# Fitting an antibody Fv to a RelE/ParE family toxin

A surface that mixes exposed strand backbone, nonpolar side chains and charges of both signs poses a chemical problem: a binder must cover the greasy parts without burying polar groups that then have no partner. The target here, a type II toxin-antitoxin system RelE/ParE family toxin from Morganellaceae, presents such a surface.

Toxin sequence: MFELSVIKAAEKEIMKLPAGLKAEMLTGLETLRKYGAFLKEPVVRDLHRDGLKELRIRSHEGCARGVFFFYWGNHIIIVHVFQKKTQKTPKQVLELAHERMKEMIRRLK

Starting Fv: VH: QVQLVQSGAEVKKPGASVKVSCKAFGYTEVSHNIHWVRQAPGQGLEWVGWIHLFLGSTNYAQKFQGRVTMTRDTSISTAYMELSRLRSDDTAVYYCARSINPISTLSIWGQGTMVTVSS VL: DIQMTQSPSSVSASVGDRVTIACRASESISDYLNWYQQRPGKAPQLLIYAASRLQSGVPSRFSGSGSGTDFTLTINSLQPEDFATYYCQQSYDGSWTFGGGTKLEIK

Predicted structure:
Amino acid sequence: MFELSVIKAAEKEIMKLPAGLKAEMLTGLETLRKYGAFLKEPVVRDLHRDGLKELRIRSHEGCARGVFFFYWGNHIIIVHVFQKKTQKTPKQVLELAHERMKEMIRRLK
Amino acid sequence: QVQLVQSGAEVKKPGASVKVSCKAFGYTEVSHNIHWVRQAPGQGLEWVGWIHLFLGSTNYAQKFQGRVTMTRDTSISTAYMELSRLRSDDTAVYYCARSINPISTLSIWGQGTMVTVSS
Amino acid sequence: DIQMTQSPSSVSASVGDRVTIACRASESISDYLNWYQQRPGKAPQLLIYAASRLQSGVPSRFSGSGSGTDFTLTINSLQPEDFATYYCQQSYDGSWTFGGGTKLEIK
């Protein structure tokens, strides 16, 4: 149903995930593309910052997150992917994703 | 500058298969779908399907389900469309096109590949 | 599949005329409707996206309107380069469905 766009920085972040988390992230992105706005807790969580949401992924290697937003044309734009290791604070992660979102929106003309 | 360059014209017999390539040149800040659209001589545009260049996921028009296979090679930024069990009404120009992307408003189409299916 | 019905299939007009082309979707597609111009032997070129937004470099004599199921492309003050075939296209459901096309011919 949806068209999915992955920014290059997020592609690199996906490719750096441990193999099990990478496989589950790719599967989760397919589920997100297919069902989009119909996905809810616990799979998708609203981050309450200008439309940012997160896709929640698990494997035997731990947890990962894919941060995204919806845009016109039934587009889903993936702006940040990371393994949840508790090293990054929630604020730092959200600020990075938000800056990437603003940059992408600024370029939309 | 982003450009899509397609493989050359093909002549095939009924029952054969054809595989058309679409190579993306230039820098893009995002990965997205490559759509395939065909146009029979004197006819309108007909969507075949899409493939996502990074994810490899596909979506095929119902009419082509079971006869079309789309693949990609990320190392050379190339998408492929293979159509099997060809028949004369598959004769068309086959275009690849980048989806209309919210990051870029550029509409980018390949130059087209003529596929002729004749006895 | 969402069906797109485009009318008329052809129109004859003179330079300076105003031309209107209609496109109807079989179900609501919101504003996910695009218009293309195609010249013989060439790939289609995007004119309008999101029903009414002009693609960069497209002359202001082109305009689009509509939402839901009924859409219109209007060309004001037709120019010689505007004689081509025009297609509407939906992008609502992740697929692309084209209208049958409208051939704009010189009178």

All structures and outcomes below are computed, by predicting each complex and assessing its interface, rather than measured. Numbering is sequential along each chain. Antibody residues are marked VH or VL, and unmarked residues belong to the toxin. Each variant is built on and compared with the parent, the best design up to that point.

At the start, CDR-H1 makes backbone hydrogen bonds with Val6 and Lys8, CDR-H2 lies against helical residues including Ile14 and Leu29, CDR-H3 reaches His75 and Leu108, and VL meets Trp72 and Asn74.

## Histidine in place of VL Tyr32

This CDR-L1 tyrosine rests against Asn74 and hydrogen-bonds to it. With histidine, computed binding goes up, and the variant becomes the parent. The smaller ring touches both Trp72 and Asn74, so it probably fits this toxin loop better.

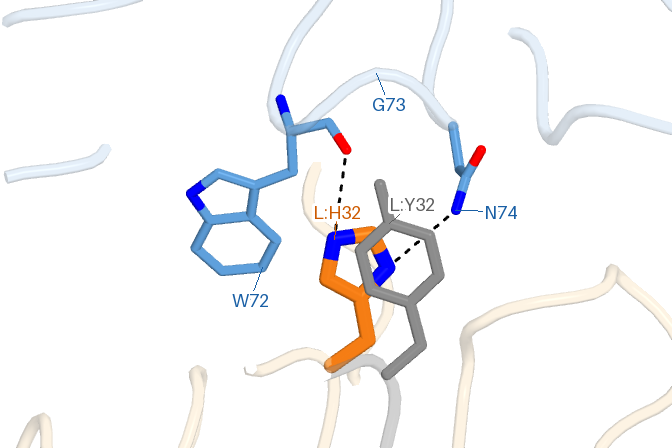
Histidine (orange) in place of VL Tyr32 (gray), with toxin Trp72, Gly73 and Asn74 in blue. Each close-up shows one of several predicted models, with close polar atoms joined by dashes; only those that persist from model to model count as bonds in the text.

## Asparagine in place of VH Tyr27, glutamate in place of VH Phe54, tryptophan in place of VL Tyr92

VH Tyr27 contacts Lys8, VH Phe54 covers Glu11, Ile14 and Met15, and the VL Tyr92 backbone bonds to Asn74. Computed binding falls sharply, so the parent stays. The asparagine has no stable contact, the tryptophan only grazes the toxin, and the glutamate sits beside Glu11. Like charges meeting at a largely nonpolar patch are a likely cost, though no mutation is tested alone.

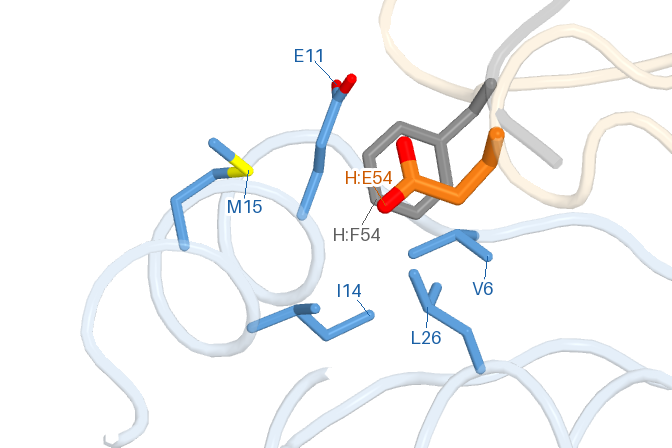
Glutamate in place of VH Phe54, with toxin Glu11, Ile14, Met15 and Leu26.

## Methionine in place of VH Pro102

This CDR-H3 proline sits on Ile77 and Leu108. Computed binding holds about level, and proline is kept. Methionine also reaches Phe69, Met104 and Ile105, but ordering a flexible side chain may offset the extra burial.

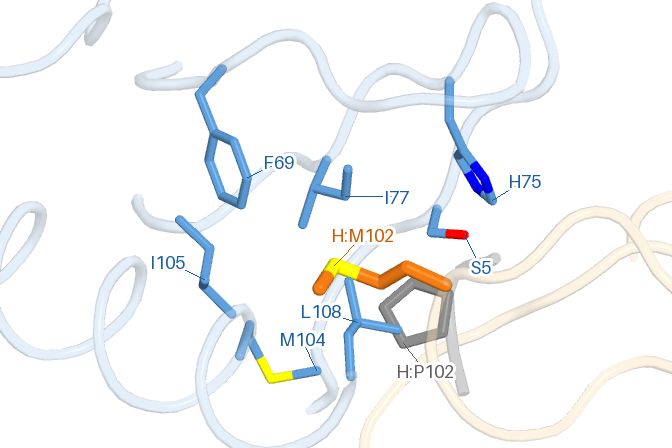
Methionine in place of VH Pro102, with toxin Phe69, Ile77, Met104, Ile105 and Leu108.

## Glutamate in place of VH Ser57, tyrosine in place of VL Ala50

The serine hydrogen-bonds to Glu30, and the alanine touches Trp72. Together the mutations lower computed binding and are dropped. Glutamate forms a salt bridge with Arg33 but lies close to Glu30, while tyrosine keeps Trp72 and bonds to His75. Repulsion, along with hydrogen bonds lost at Glu3, may outweigh these gains.

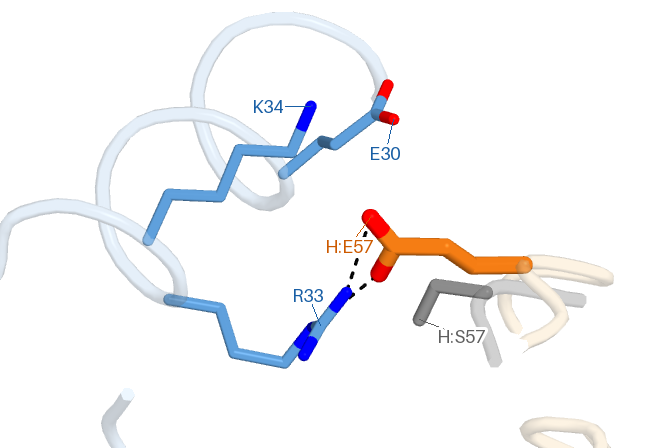
Glutamate in place of VH Ser57, with toxin Glu30, Arg33 and Lys34.

## Asparagine in place of VH His32

This CDR-H1 histidine only brushes Ser5. Computed binding rises, and asparagine is carried forward. Its own contacts with Leu4 and Ser5 are faint, but neighbouring VH Ser31 gains a hydrogen bond to Lys8, suggesting an indirect effect on how the loop sits.

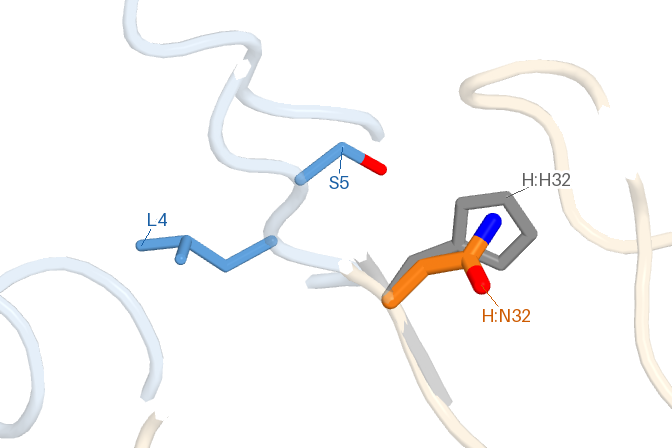
Asparagine in place of VH His32, with toxin Leu4 and Ser5.

## Proline in place of VH Leu53, aspartate in place of VH Asn59

In CDR-H2, the leucine has no lasting toxin contact and the asparagine lies against Met1. The pair raises computed binding, giving a new parent. Aspartate keeps Met1 and adds a salt bridge to Arg33. Proline stays off the toxin but may stiffen the loop, so either could be responsible.

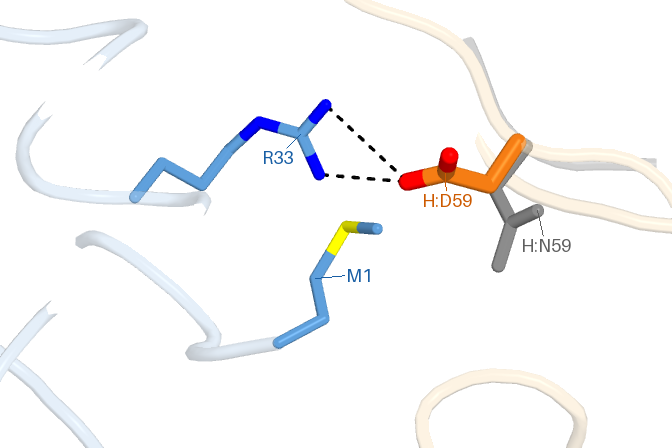
Aspartate in place of VH Asn59, with toxin Met1 and Arg33.

## Alanine in place of VH Val30, tyrosine in place of VH Asn33

The valine nestles against Ile7 and Met104, while the asparagine just reaches Glu3. A large drop in computed binding leaves the parent unchanged. Alanine retains only Ile7, and tyrosine presses on Glu3. Lost nonpolar packing and crowding near the strand are both plausible causes.

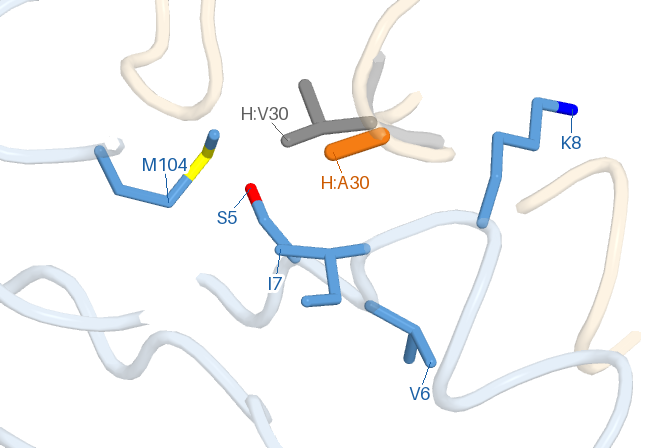
Alanine in place of VH Val30, with toxin Ser5, Val6, Ile7 and Met104.

## Phenylalanine in place of VH Ser31, lysine in place of VH Ser104

VH Ser31 hydrogen-bonds to Glu11 and the Val6 backbone, and VH Ser104 to Glu3 and the Gly73 backbone. Computed binding goes down, and both serines stay. Phenylalanine preserves the backbone pairing with Val6 and lies over Lys8 and Glu11. Lysine keeps the Gly73 bond and touches Glu3 without forming a salt bridge. Trading hydrogen bonds to both glutamates for simple contact may be the cost.

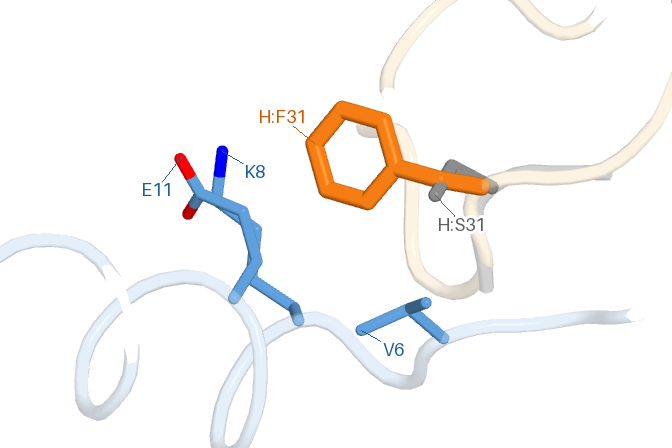
Phenylalanine in place of VH Ser31, with toxin Val6, Lys8 and Glu11.

## Methionine in place of VH Phe54, asparagine in place of VH Asp59, tyrosine in place of VL Trp96

The phenylalanine covers Glu11, Ile14 and Met15, the aspartate meets Met1 and Arg33, and the tryptophan skims Glu3. Computed binding goes up, and all three mutations pass into the parent. Methionine lies on Val6, Glu11 and Leu26, and tyrosine hydrogen-bonds to Glu3, while the restored asparagine gives up the Arg33 salt bridge. Adaptable packing, the new partner for Glu3, or both may explain the gain.

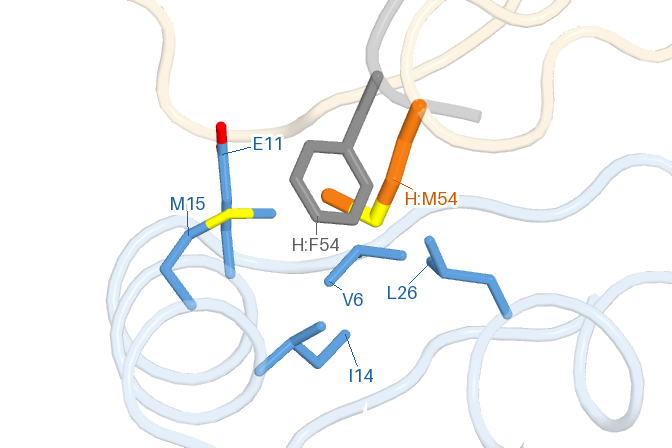
Methionine in place of VH Phe54, with toxin Val6, Glu11, Ile14, Met15 and Leu26.

## Arginine in place of VH Leu55

This CDR-H2 leucine sits against Leu26 and Leu29. Arginine sends computed binding far down and is discarded. It bonds to the Leu4 backbone and forms a salt bridge with Glu30, but loses Leu26 and approaches the positive Arg33. The new bonds probably cannot repay the cost of stripping water from a charge among leucines.

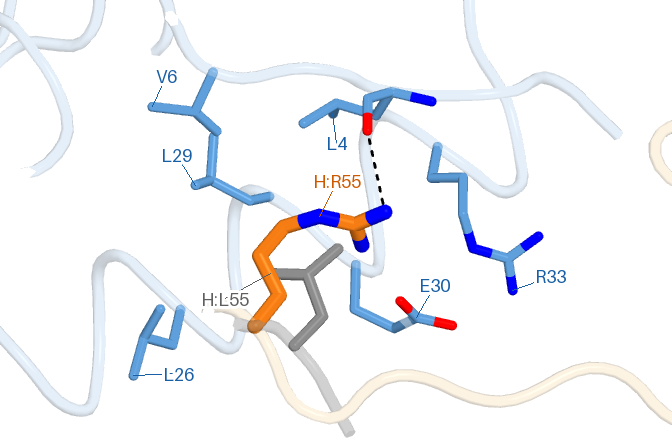
Arginine in place of VH Leu55, with toxin Leu4, Leu26, Leu29, Glu30 and Arg33.

## Histidine in place of VH Ile103, serine in place of VL Asp31, phenylalanine in place of VL His32

The isoleucine contacts Tyr71, Trp72, His75 and Leu108, and both VL residues hydrogen-bond to Trp72. Computed binding declines, so none is kept. The new histidine barely meets the isoleucine's partners, serine loses steady contact, and phenylalanine touches Trp72 and Asn74 without a hydrogen bond. The grip around Trp72 seems to loosen from several sides.

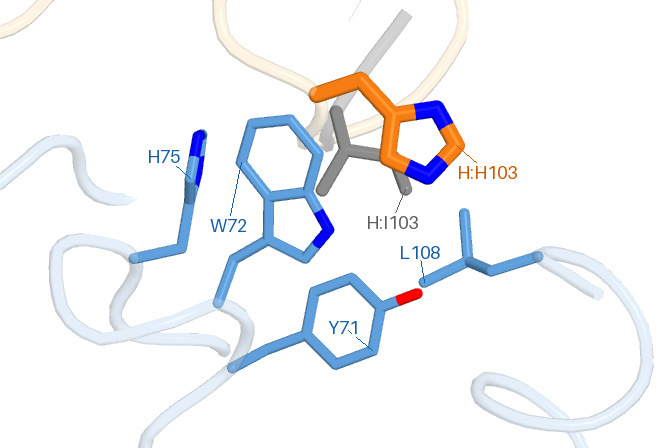
Histidine in place of VH Ile103, with toxin Tyr71, Trp72, His75 and Leu108.

## Tyrosine in place of VL Ser91

This CDR-L3 serine makes glancing contact with Glu3 and Asn74. Computed binding is lower with tyrosine, and serine remains. The ring finds no stable toxin partner, while VH Val30 loses Ser5 and Val6 and VH His52 loses its packing on Leu4. The added bulk may shift how the Fv sits.

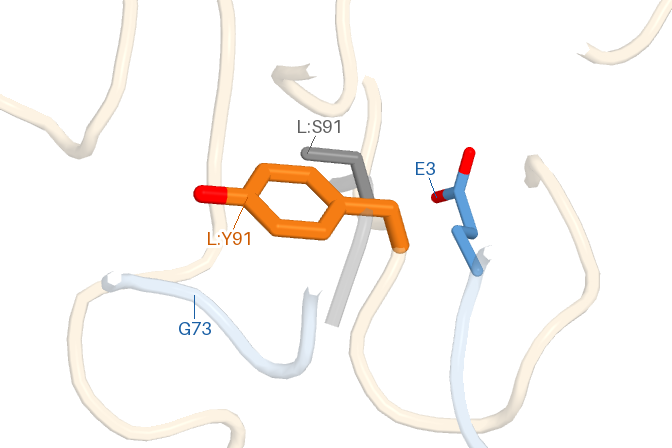
Tyrosine in place of VL Ser91, with toxin Glu3 and Gly73.

## Isoleucine in place of VH Pro102, glutamate in place of VL Asp31, aspartate in place of VL Tyr96

The proline now touches Ser5, Ile77, Met104 and Leu108, and its backbone bonds to His75. VL Asp31 bonds to Trp72, and VL Tyr96 to Glu3. Computed binding drops, and the parent stands. Isoleucine keeps the nonpolar partners but not Ser5 or His75, glutamate scarcely reaches Trp72, and aspartate leaves Glu3. Any of the lost hydrogen bonds could contribute.

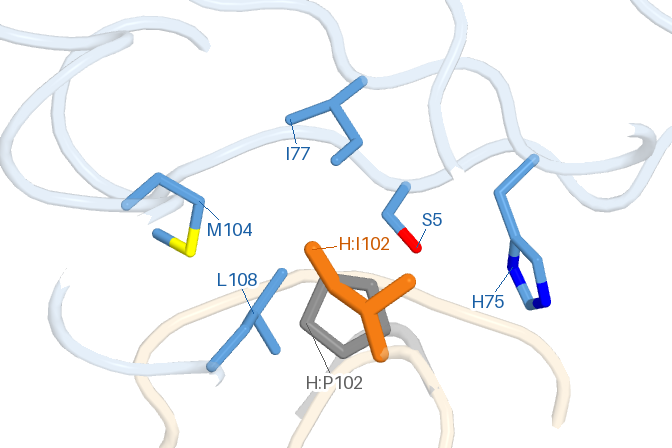
Isoleucine in place of VH Pro102, with toxin Ser5, His75, Ile77, Met104 and Leu108.

## Methionine in place of VH Asn32

In this parent, the asparagine rests on Ser5. There is little change in computed binding, and asparagine stays. Methionine only brushes Leu4 and Ser5, suggesting that direct contact here matters little.

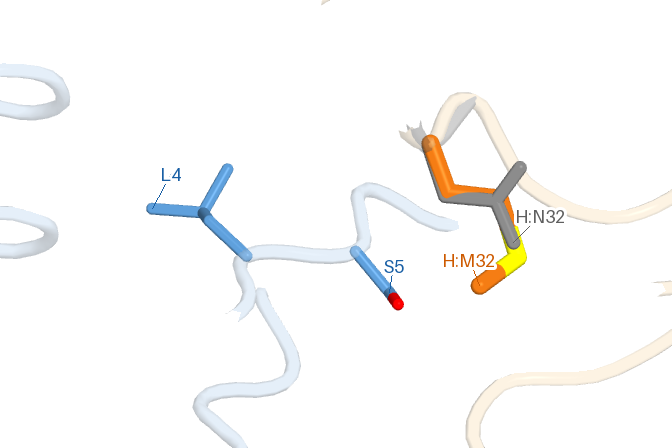
Methionine in place of VH Asn32, with toxin Leu4 and Ser5.

## Glutamate in place of VH Tyr27, phenylalanine in place of VH Met54, tryptophan in place of VL His32

The tyrosine lies on Lys8, the methionine touches Val6, Glu11 and Leu26, and the histidine bonds to the Trp72 backbone. This combination brings computed binding down and is set aside. Glutamate makes no steady contact, despite the opposite charge of Lys8. Phenylalanine exchanges Val6 for Ile14 and Met15, and tryptophan spreads from Trp72 to Asn74 without the backbone bond. The three effects cannot be separated.

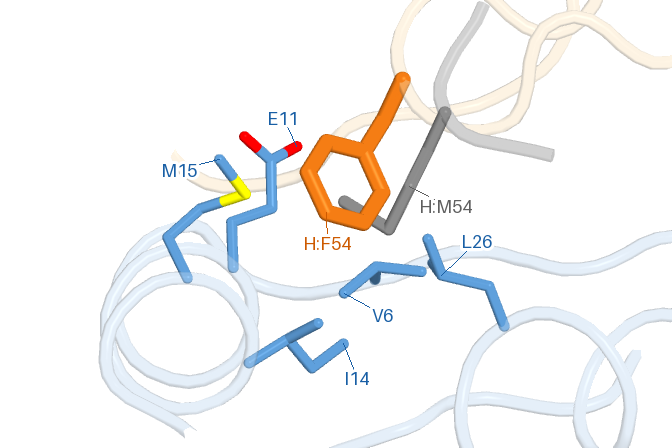
Phenylalanine in place of VH Met54, with toxin Val6, Glu11, Ile14, Met15 and Leu26.

## Leucine in place of VL His32

The histidine both leans on Trp72 and bonds to its backbone. Computed binding goes down, so histidine is retained. Leucine still touches Trp72, but its side chain cannot hydrogen-bond. A compact polar ring appears to suit this spot, consistent with the tyrosine, phenylalanine and tryptophan results.

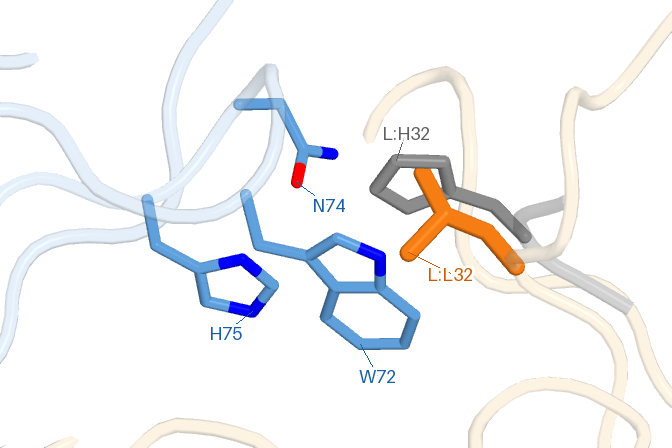
Leucine in place of VL His32, with toxin Trp72, Asn74 and His75.

## Phenylalanine in place of VH Ser31

Here the serine pairs with Val6, backbone to backbone. Computed binding is essentially unchanged, and the parent is kept. Phenylalanine maintains that pairing and adds contact with Lys8 and Glu11, while VH Val30 loses some packing. This points to VH Lys104 as the liability in the earlier double mutation, though only tentatively, because VH Ser31 then also had a bond to Glu11 to lose.

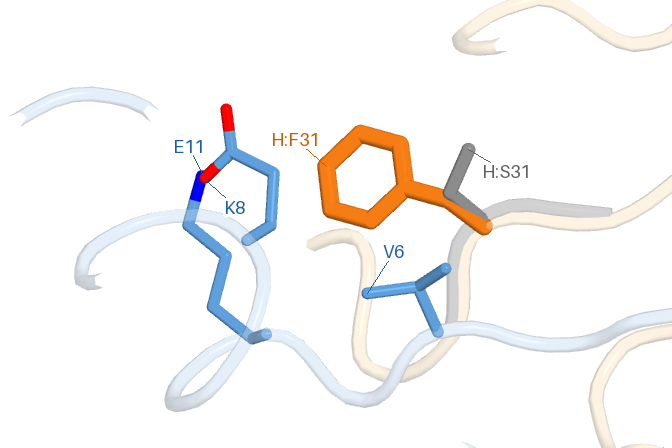
Phenylalanine in place of VH Ser31, with toxin Val6, Lys8 and Glu11.

## The final design and what this toxin wants

The best design in the series is the last parent: VH: QVQLVQSGAEVKKPGASVKVSCKAFGYTEVSNNIHWVRQAPGQGLEWVGWIHPMLGSTNYAQKFQGRVTMTRDTSISTAYMELSRLRSDDTAVYYCARSINPISTLSIWGQGTMVTVSS VL: DIQMTQSPSSVSASVGDRVTIACRASESISDHLNWYQQRPGKAPQLLIYAASRLQSGVPSRFSGSGSGTDFTLTINSLQPEDFATYYCQQSYDGSYTFGGGTKLEIK

It carries asparagine in place of VH His32, proline in place of VH Leu53, methionine in place of VH Phe54, histidine in place of VL Tyr32 and tyrosine in place of VL Trp96. Its computed binding is far above that of the start, and its interface is predicted with confidence.

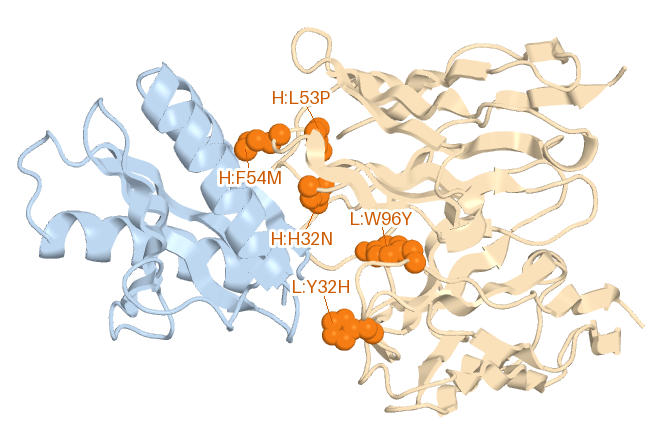
The final complex, with the toxin in pale blue, the Fv in pale orange and side chains that differ from the start as orange spheres.

The predictions favor a CDR-H1 that pairs its backbone with Val6 and Lys8, supported by VH Tyr27 on Lys8 and a salt bridge from VH Glu29 to Arg107. They favor nonpolar side chains over the toxin's greasy patches: VH Val30 on Ile7, VH Met54 and VH Leu55 around Leu26, and VH Pro102 and VH Ile103 around Leu108. Polar groups are best met by well-placed hydrogen-bond partners, with VH Ser57 at Glu30, VL Tyr96 at Glu3, and VL Asp31 and VL His32 at Trp72.

The models tolerate phenylalanine at VH 31 and methionine at VH 32 or VH 102, without gain. They disfavor arginine at VH 55, a bulky ring at VL 91 and leucine at VL 32. Combined variants also caution against acidic residues beside Glu11 or Glu30. On this mixed surface, a new salt bridge is a poor predicted trade when it also brings like charges together or displaces nonpolar packing.